Mutations in a minibinder against an efflux adaptor subunit

The target was the efflux RND transporter periplasmic adaptor subunit from Betaproteobacteria.

Target sequence: MIRPSGELECLVEPFMTVNVGSPVDGVLELVTVNRGDRVRKGQVVAKLQAGVEAAAVNLTEARVEFGRRRLARIDNLLEKQLISVQESDELATEVKLREEELKKDQEALKLRTIFSPIDGVVVERRLAPGELVRSEKSVVLRLAQINPLNVEVIAPARLFGSVRVGMSGHVSLAPFFPGTHLAKVVVVDKVIDAASGTMGVRLQLPNPDHKIPAGIKCSVVLGK

Starting minibinder: MTEDELFAIARALSPEFARILRRRDRSERRLRVVVPDPDGDALIVVVVVRDGDRYDLFVFYHQ

Predicted structure:
């Protein structure tokens, strides 16, 4: 039997895990995703109670609509010389101020929606509806990016100097994902674990369809 | 998380955040950074909290 080709044991891990919080204080109204759900960057994942903010937008919208209708009517009167340019300018200024108030209220309402900062999967829901969310302290969700995946290899120290960043690795995920999967070395540890005589090597494995879960064991052959 | 892990996440989220983090005032336990999302029009707000040699990271996506 030919000696094993240098198969190394590995662990598939998420690329990163992030804590998703809130930009403002509030009460959590709902979480729109569950553990295991796939999320896209910019997707709504949670909402804070926002009745006051929504009412403020409705009010300022009505004020802007009223002002714009007045301005449209006044422009017709100005053409007919029935009002002065100064009167028209004063109304236009008032409408502009109302438009800025609406913009302010709309931005305040937007802060009541929590969006995913990454493409990934929901690891954990940390707060339930009805709980208090503190700005920049509370964790609403924990998300994991699983495309790409990190492949963590514990390699014998004798491979030091022969494993380089950019080198290919052929990752086997049997039995659940047959075949070999191409990954690239992105980190080679420069500190060898003297107790075990091993060094850490990290590869990145593309996972664009999110079908490979993080947390599974693998084997890898480095080189070529 | 460790400092090395924090920098790895920062580089993945935003190179600008990674630069700000490198230049940070290390006497501060809390750093708040707002950077543009490189993939769109949104802003990413990142809050880093240091506790001794360890860090917590909170991320907000602002459209």
């Amino acid at each position: 039997m030919i000696r094993p080709s240098g198969e190394l044991e590995c662990l598939v891990e998420p690329f990163m895990t992030v804590n998703v919080g809130s930009p403002v204080d509030g009460v959590l109204e709902l979480v729109t995703v569950n553990r295991g759900d796939r999320v896209r960057k910019g997707q709504v994942v949670a909402k804070l109670q926002a009745g006051v903010e929504a009412a403020a937008v409705n009010l300022t919208e009505a004020r802007v609509e009223f002002g714009r209708r007045r301005l449209a009517r006044i422009d017709n009167l100005l053409e007919k010389q029935l009002i002065s340019v100064q009167e028209s300018d004063e109304l236009a200024t008032e409408v502009k101020l109302r438009e800025e108030e609406l913009k302010k209220d709309q931005e305040a309402l937007k802060l009541r929606t929590i969006f995913s900062p990454i493409d990934g999967v929901v690891v954990e829901r940390r707060l339930a509806p009805g709980e208090l969310v503190r700005s920049e302290k509370s964790v609403v969700l924990r998300l994991a990016q699983i495309n790409p995946l990190n492949v963590e290899v514990i390699a014998p120290a004798r491979l030091f100097g022969s494993v380089r960043v950019g080198m290919s690795g052929h990752v086997s995920l049997a039995p659940f994902f047959p075949g070999t999967h191409l990954a690239k070395v992105v980190v080679v540890d420069k500190v060898i674990d003297a107790a075990s005589g091993t060094m850490g090597v990290r590869l990145q494995l593309p996972n664009p369809d999110h079908k490979i879960p993080a947390g599974i064991k693998c084997s890898v052959v480095l080189g070529k | 998380m460790t400092e090395d892990e924090l920098f790895a996440i920062a580089r993945a989220l935003s190179p600008e955040f990674a630069r700000i983090l490198r230049r940070r005032d290390r006497s501060e336990r809390r750093l708040r950074v707002v950077v543009p999302d490189p993939d769109g029009d949104a802003l990413i707000v990142v809050v880093v909290v240091r506790d001794g040699d360890r860090y917590d990271l909170f991320v907000f996506y602002h459209q």

Every structure and outcome here was predicted by computer, and none was measured in an experiment.

The first trial made F58L in the binder's third strand, and the variant was predicted to bind far more tightly. With phenylalanine, the binder could not be placed reliably on the target. Leu58 settled against the target's Asn19, Val20, Gly21, Glu136, Lys137 and Val139, which suggests that a branched aliphatic side chain fitted where a rigid ring did not. This variant became the parent.

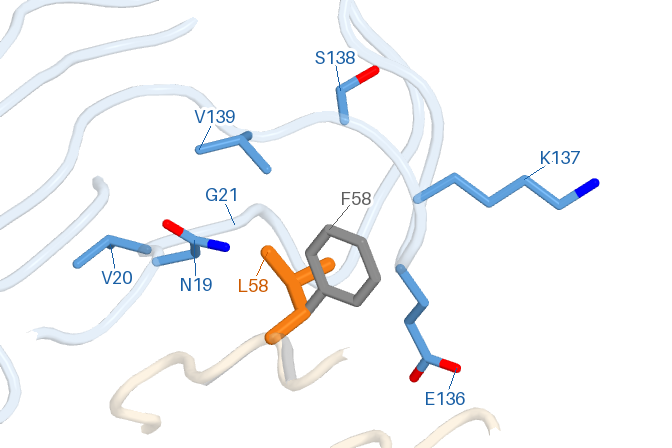
F58L, with the old side chain in gray, the new one in orange, and target residues including Asn19, Glu136 and Val139 in blue. The close-ups each come from a single predicted structure, whose polar contacts are dashed; only those that persist from model to model count as bonds in the text.

Next came D37N, in a binder loop, and predicted binding was far weaker. Asp37 had rested against the target's Lys41 and formed a salt bridge with it, whereas the neutral asparagine offered only a hydrogen bond. Contacts with the target's Met16, Gly42 and Ser116 also disappeared, so the charge pair probably helped seat the whole binder. Asp37 stayed.

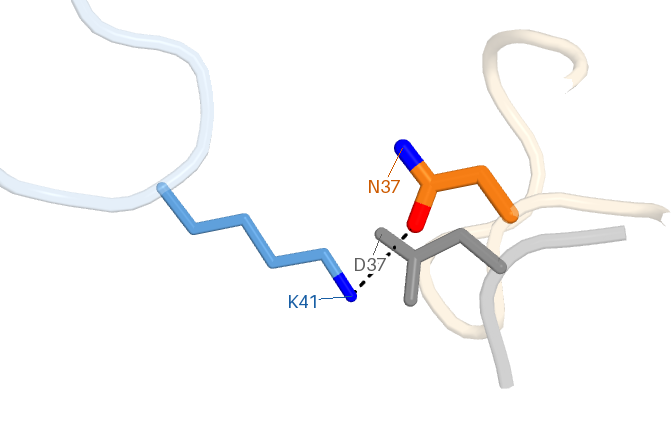
D37N beside the target's Lys41.

With L58W, the binder was predicted to bind much more weakly. Leucine's packing gave way to a complex too uncertain to interpret, as with the original phenylalanine. The bulky indole presumably did not fit, and the parent kept its leucine.

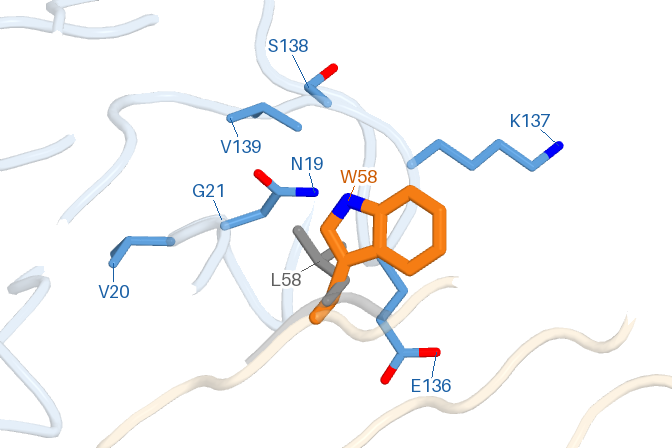
L58W among target residues including Asn19, Gly21, Lys137 and Val139.

Further along the same strand, F60W was predicted to tighten binding. Both rings lay against the target's Gly21, Ser22, Pro23 and Glu136, and the binder's Leu58 lost its contact with target Val20. Tryptophan found no new partners, but it may have covered this loop surface more fully. The mutation was carried forward.

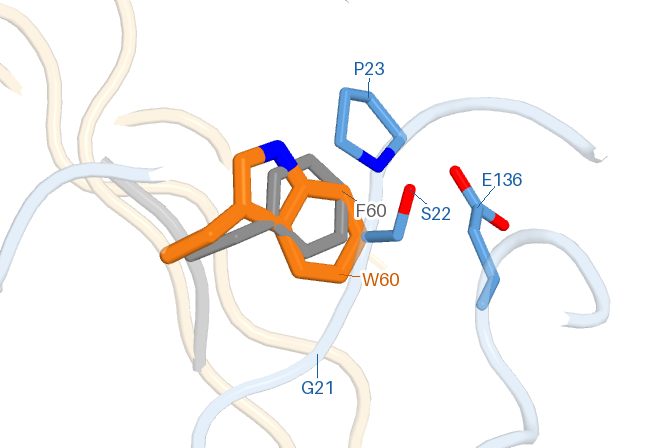
F60W with the target's Gly21, Ser22, Pro23 and Glu136.

At the neighboring position, Y61L gave a design predicted to bind more tightly. Tyrosine had touched the target's Lys41, Gly42, Phe115, Ser116 and Pro117, while leucine kept just Phe115 and Pro117. A smaller footprint does not itself explain a gain, though a compact nonpolar side chain may have suited those hydrophobic rings better. The parent now carried F58L/F60W/Y61L.

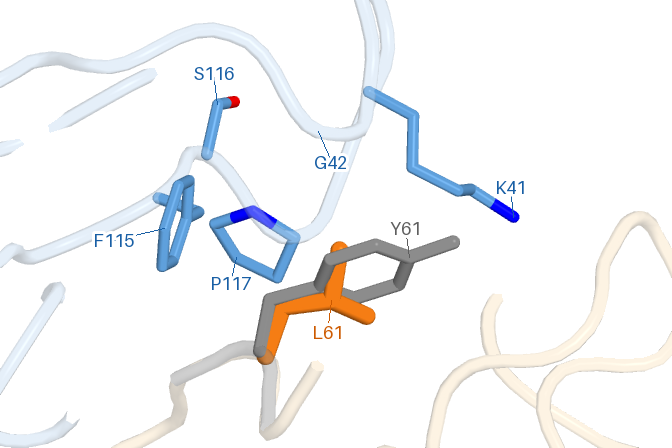
Y61L with the target's Lys41, Gly42, Phe115, Ser116 and Pro117.

The trial of V47E, in the binder's second strand, returned far weaker predicted binding. Val47 had packed against the target's Glu136. The glutamate made no lasting contact, and the binder's Trp60 lost touch with Glu136 too. Repulsion between the acids is a likely cause. Valine was retained.

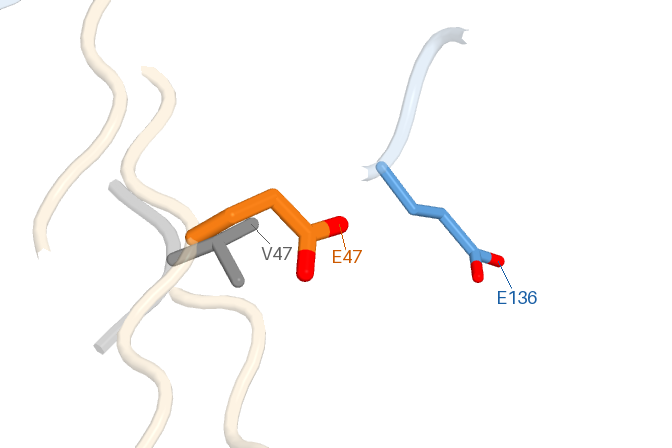
V47E near the target's Glu136.

Back in the third strand, the L58K variant was predicted to bind far more weakly. Lysine lay along target residues Glu136 to Val139 and hydrogen bonded to the backbone of Lys137, but gave up leucine's contacts with Asn19 and Gly21. The binder's Arg32 also stopped packing against target Glu136. Apparently a polar bond on one side of this site could not replace nonpolar packing across both, and the parent stood.

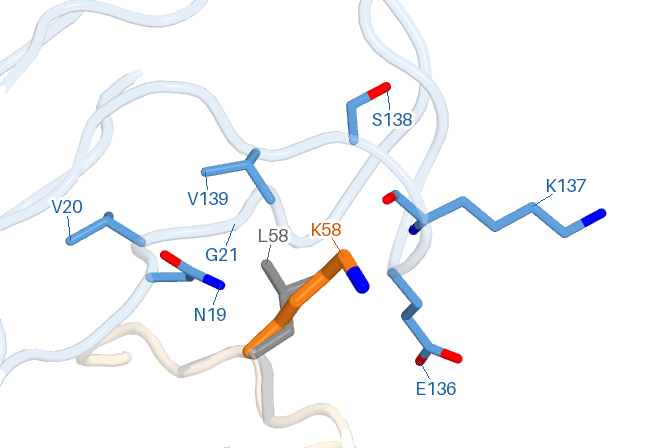
L58K with target residues Asn19 to Gly21 and Glu136 to Val139.

In the binder's first helix, A12M weakened predicted binding. Methionine touched the target's Phe15 and Met16, just as alanine had, while the backbone of binder Gln63 lost its hydrogen bond to target Lys110. The longer side chain may have nudged the binder out of position, and it was not kept.

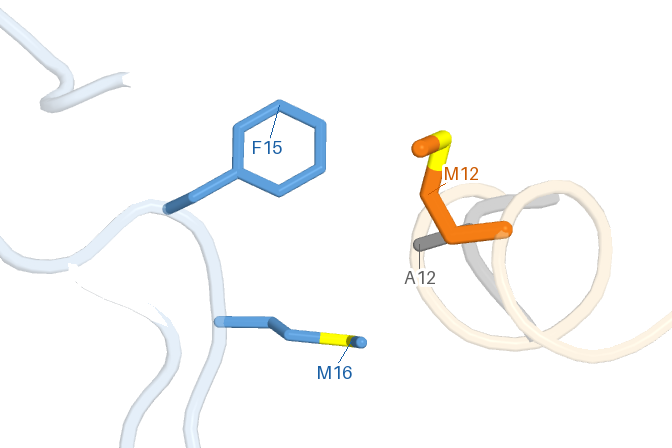
A12M beside the target's Phe15 and Met16.

I9E, in the same helix, produced a binder expected to bind much more weakly. Either side chain reached the target's Met16, but glutamate brought a charge against a nonpolar neighbor, probably at the cost of shedding water. Elsewhere, the binder's Arg30 gained a hydrogen bond to the backbone of target Glu136, while binder Arg32 lost its packing there and binder Gln63 its bond to target Lys110. Isoleucine remained.

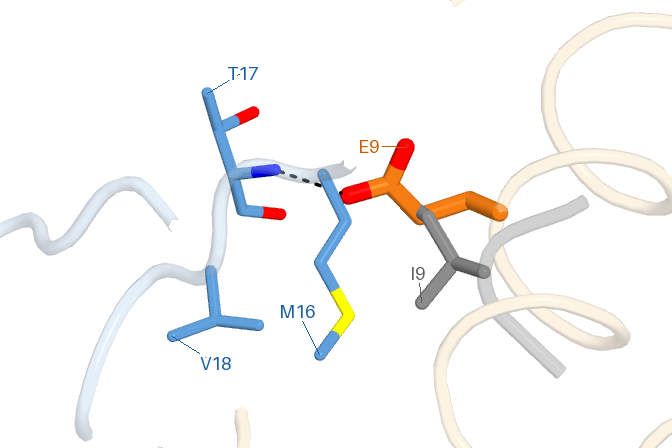
I9E with the target's Met16, Thr17 and Val18.

For V59E, in the third strand, the prediction was far weaker binding. Val59 had packed against the target's Val18 and Pro117, and its backbone had hydrogen bonded to those of Asn19 and Gly21, as paired strands do. Glutamate preserved all of this, so the likely penalty was a charge in a hydrophobic spot. New hydrogen bonds from the binder's Arg30 and Leu57 came with lost packing by its Ala12 and Arg32. The mutation was dropped.

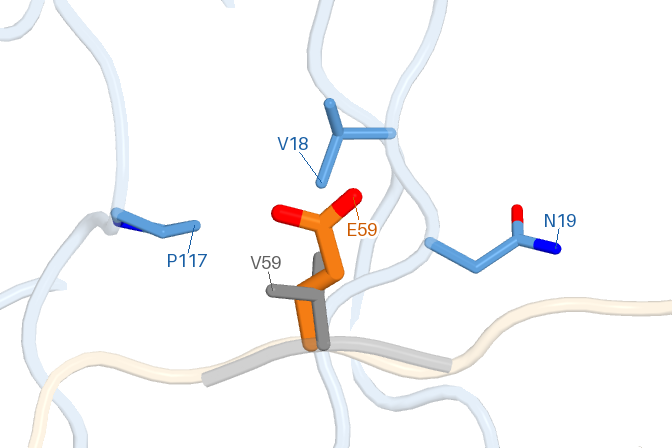
V59E with the target's Val18, Asn19 and Pro117.

Q63M, at the binder's last residue, left predicted binding essentially unchanged. Methionine still leaned on the target's Phe115, but the hydrogen bonds to Gly42 and Lys110 vanished, while binder Leu61 picked up target Ser116. Either those bonds mattered little or the packing compensated. The parent kept glutamine.

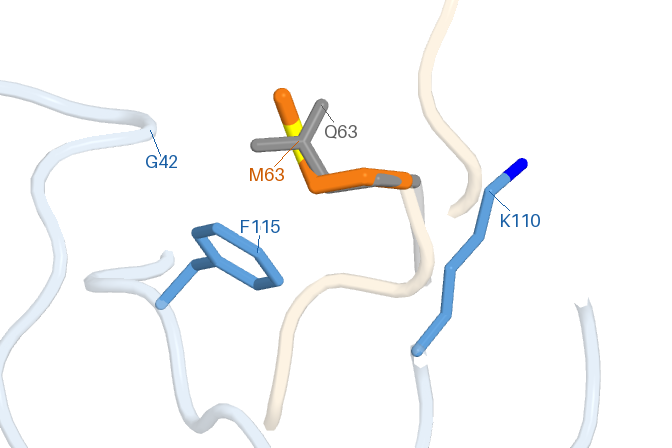
Q63M with the target's Gly42, Lys110 and Phe115.

The next trial, L58T, yielded a variant predicted to bind more weakly. Threonine only grazed the target residues that leucine had pressed against, and packing was also lost between binder Ile9 and target Met16 and between binder Arg32 and target Glu136. It seemed too short and polar to fill the site, so leucine stayed.

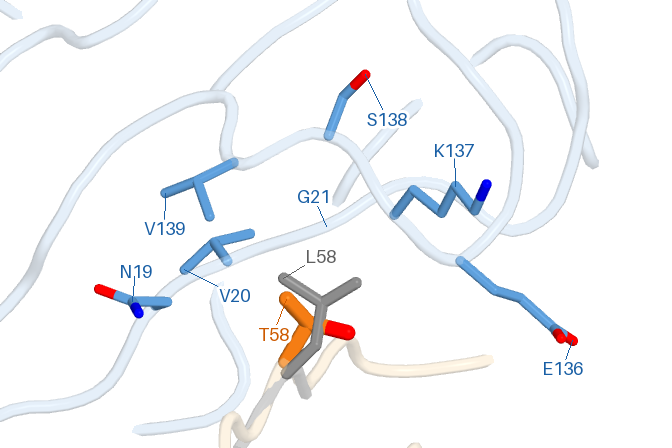
L58T among target residues including Asn19, Gly21, Glu136 and Val139.

In the binder's first strand, R30L lowered the predicted affinity. Arg30 had formed a salt bridge with the target's Glu136, and leucine found no consistent partner. A new contact between binder Leu58 and target Ser138 apparently did not make up for the missing charge pair. Arginine was kept.

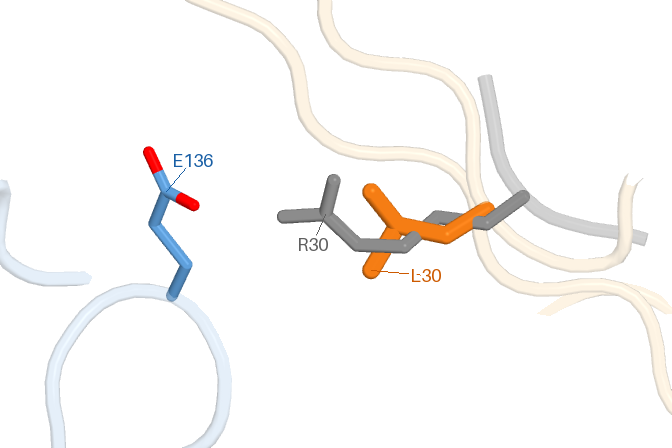
R30L near the target's Glu136.

Nearby, the R32D variant was predicted to bind more weakly. Arg32 had both packed against the target's Glu136 and formed a salt bridge with it. Aspartate put a negative charge close to that acid, presumably turning attraction into repulsion, and it was set aside.

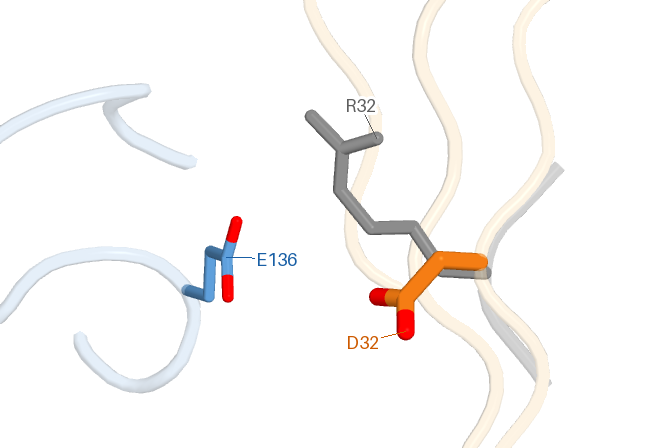
R32D beside the target's Glu136.

Then came L57Q, in the third strand, with weaker binding as the computed result. Leu57 had only brushed the target's Asn19. Glutamine hydrogen bonded to the backbone of target Thr17 and Asn19 and packed against Val18, although binder Arg32 lost its packing on target Glu136. These contacts do not readily explain the decline. Leucine was retained.

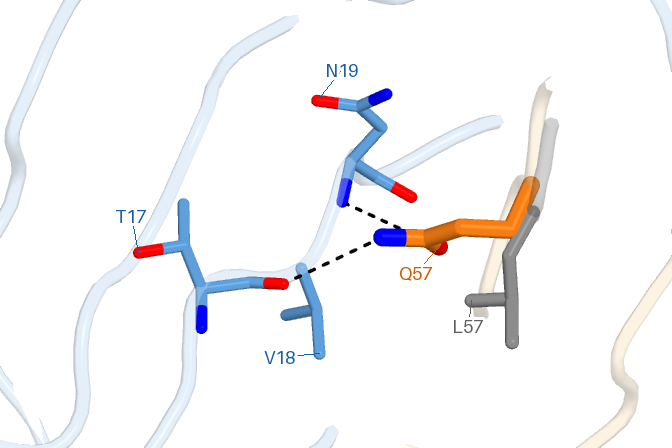
L57Q with the target's Thr17, Val18 and Asn19.

With V59G, the design was predicted to bind far more weakly, and no reliable arrangement of the complex emerged. Glycine can in principle make valine's backbone hydrogen bonds, but it has no side chain to set against the target's Val18 and Pro117, and its flexibility may have loosened the strand. Val59 stayed.

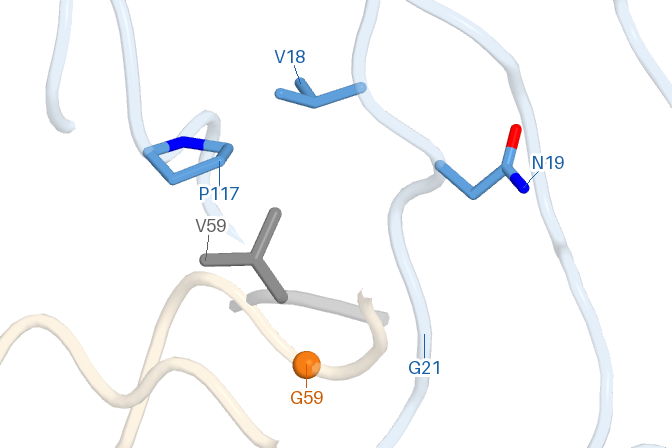
V59G laid onto the parent's pose, with the target's Val18, Asn19, Gly21 and Pro117.

L58Y led to much weaker predicted binding. Like lysine, tyrosine lay along target residues Glu136 to Val139 and bonded to the backbone of Lys137, abandoning Asn19 and Gly21. The backbone of binder Leu57 gained a hydrogen bond to target Asn19, but binder Arg32 no longer packed against target Glu136. An aromatic ring again appeared to be a poor fit, and the parent was unchanged.

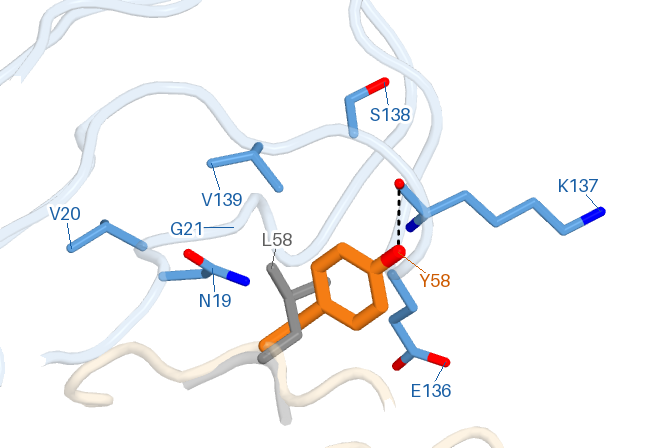
L58Y with target residues Asn19 to Gly21 and Glu136 to Val139.

The best design overall was therefore F58L/F60W/Y61L, which had a confidently modelled interface and was predicted to bind far more tightly than the start.

Final minibinder: MTEDELFAIARALSPEFARILRRRDRSERRLRVVVPDPDGDALIVVVVVRDGDRYDLLVWLHQ

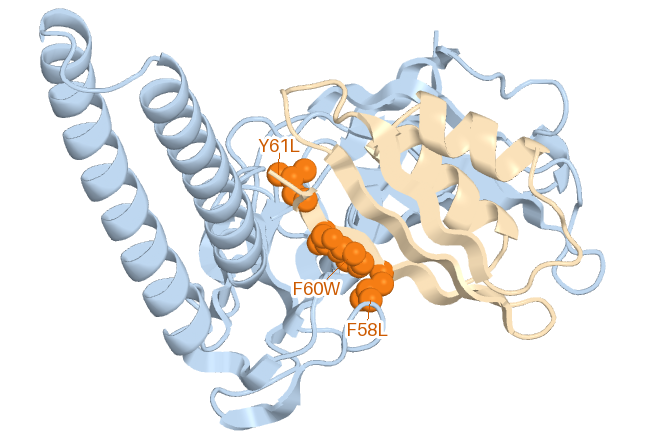
The whole final complex, with the target in pale blue, the binder in pale orange and the side chains of F58L/F60W/Y61L as orange spheres.

For this target, the predictions favored a binder strand that paired with the backbone of the target's Asn19 and Gly21 and carried well-sized hydrophobic side chains. On the binder, that meant leucine at 58, reaching from target Asn19 across to Val139, and valine at 59, against target Val18 and Pro117. It also meant tryptophan at 60, over the target loop from Gly21 to Pro23, and leucine at 61, against target Phe115 and Pro117.

Around that strand, they favored the binder's nonpolar Ile9 and small Ala12 near target Met16, its Arg30, Arg32 and uncharged Val47 around target Glu136, and its acidic Asp37 facing target Lys41. Binder position 63 accepted either glutamine or methionine.

The predictions disfavored aromatic, charged or short polar side chains at binder position 58, glycine at 59, extra bulk at 12, and acids near the target's Glu136 or its hydrophobic patches. Added hydrogen bonds, as with glutamine at binder position 57, were no guarantee of tighter predicted binding.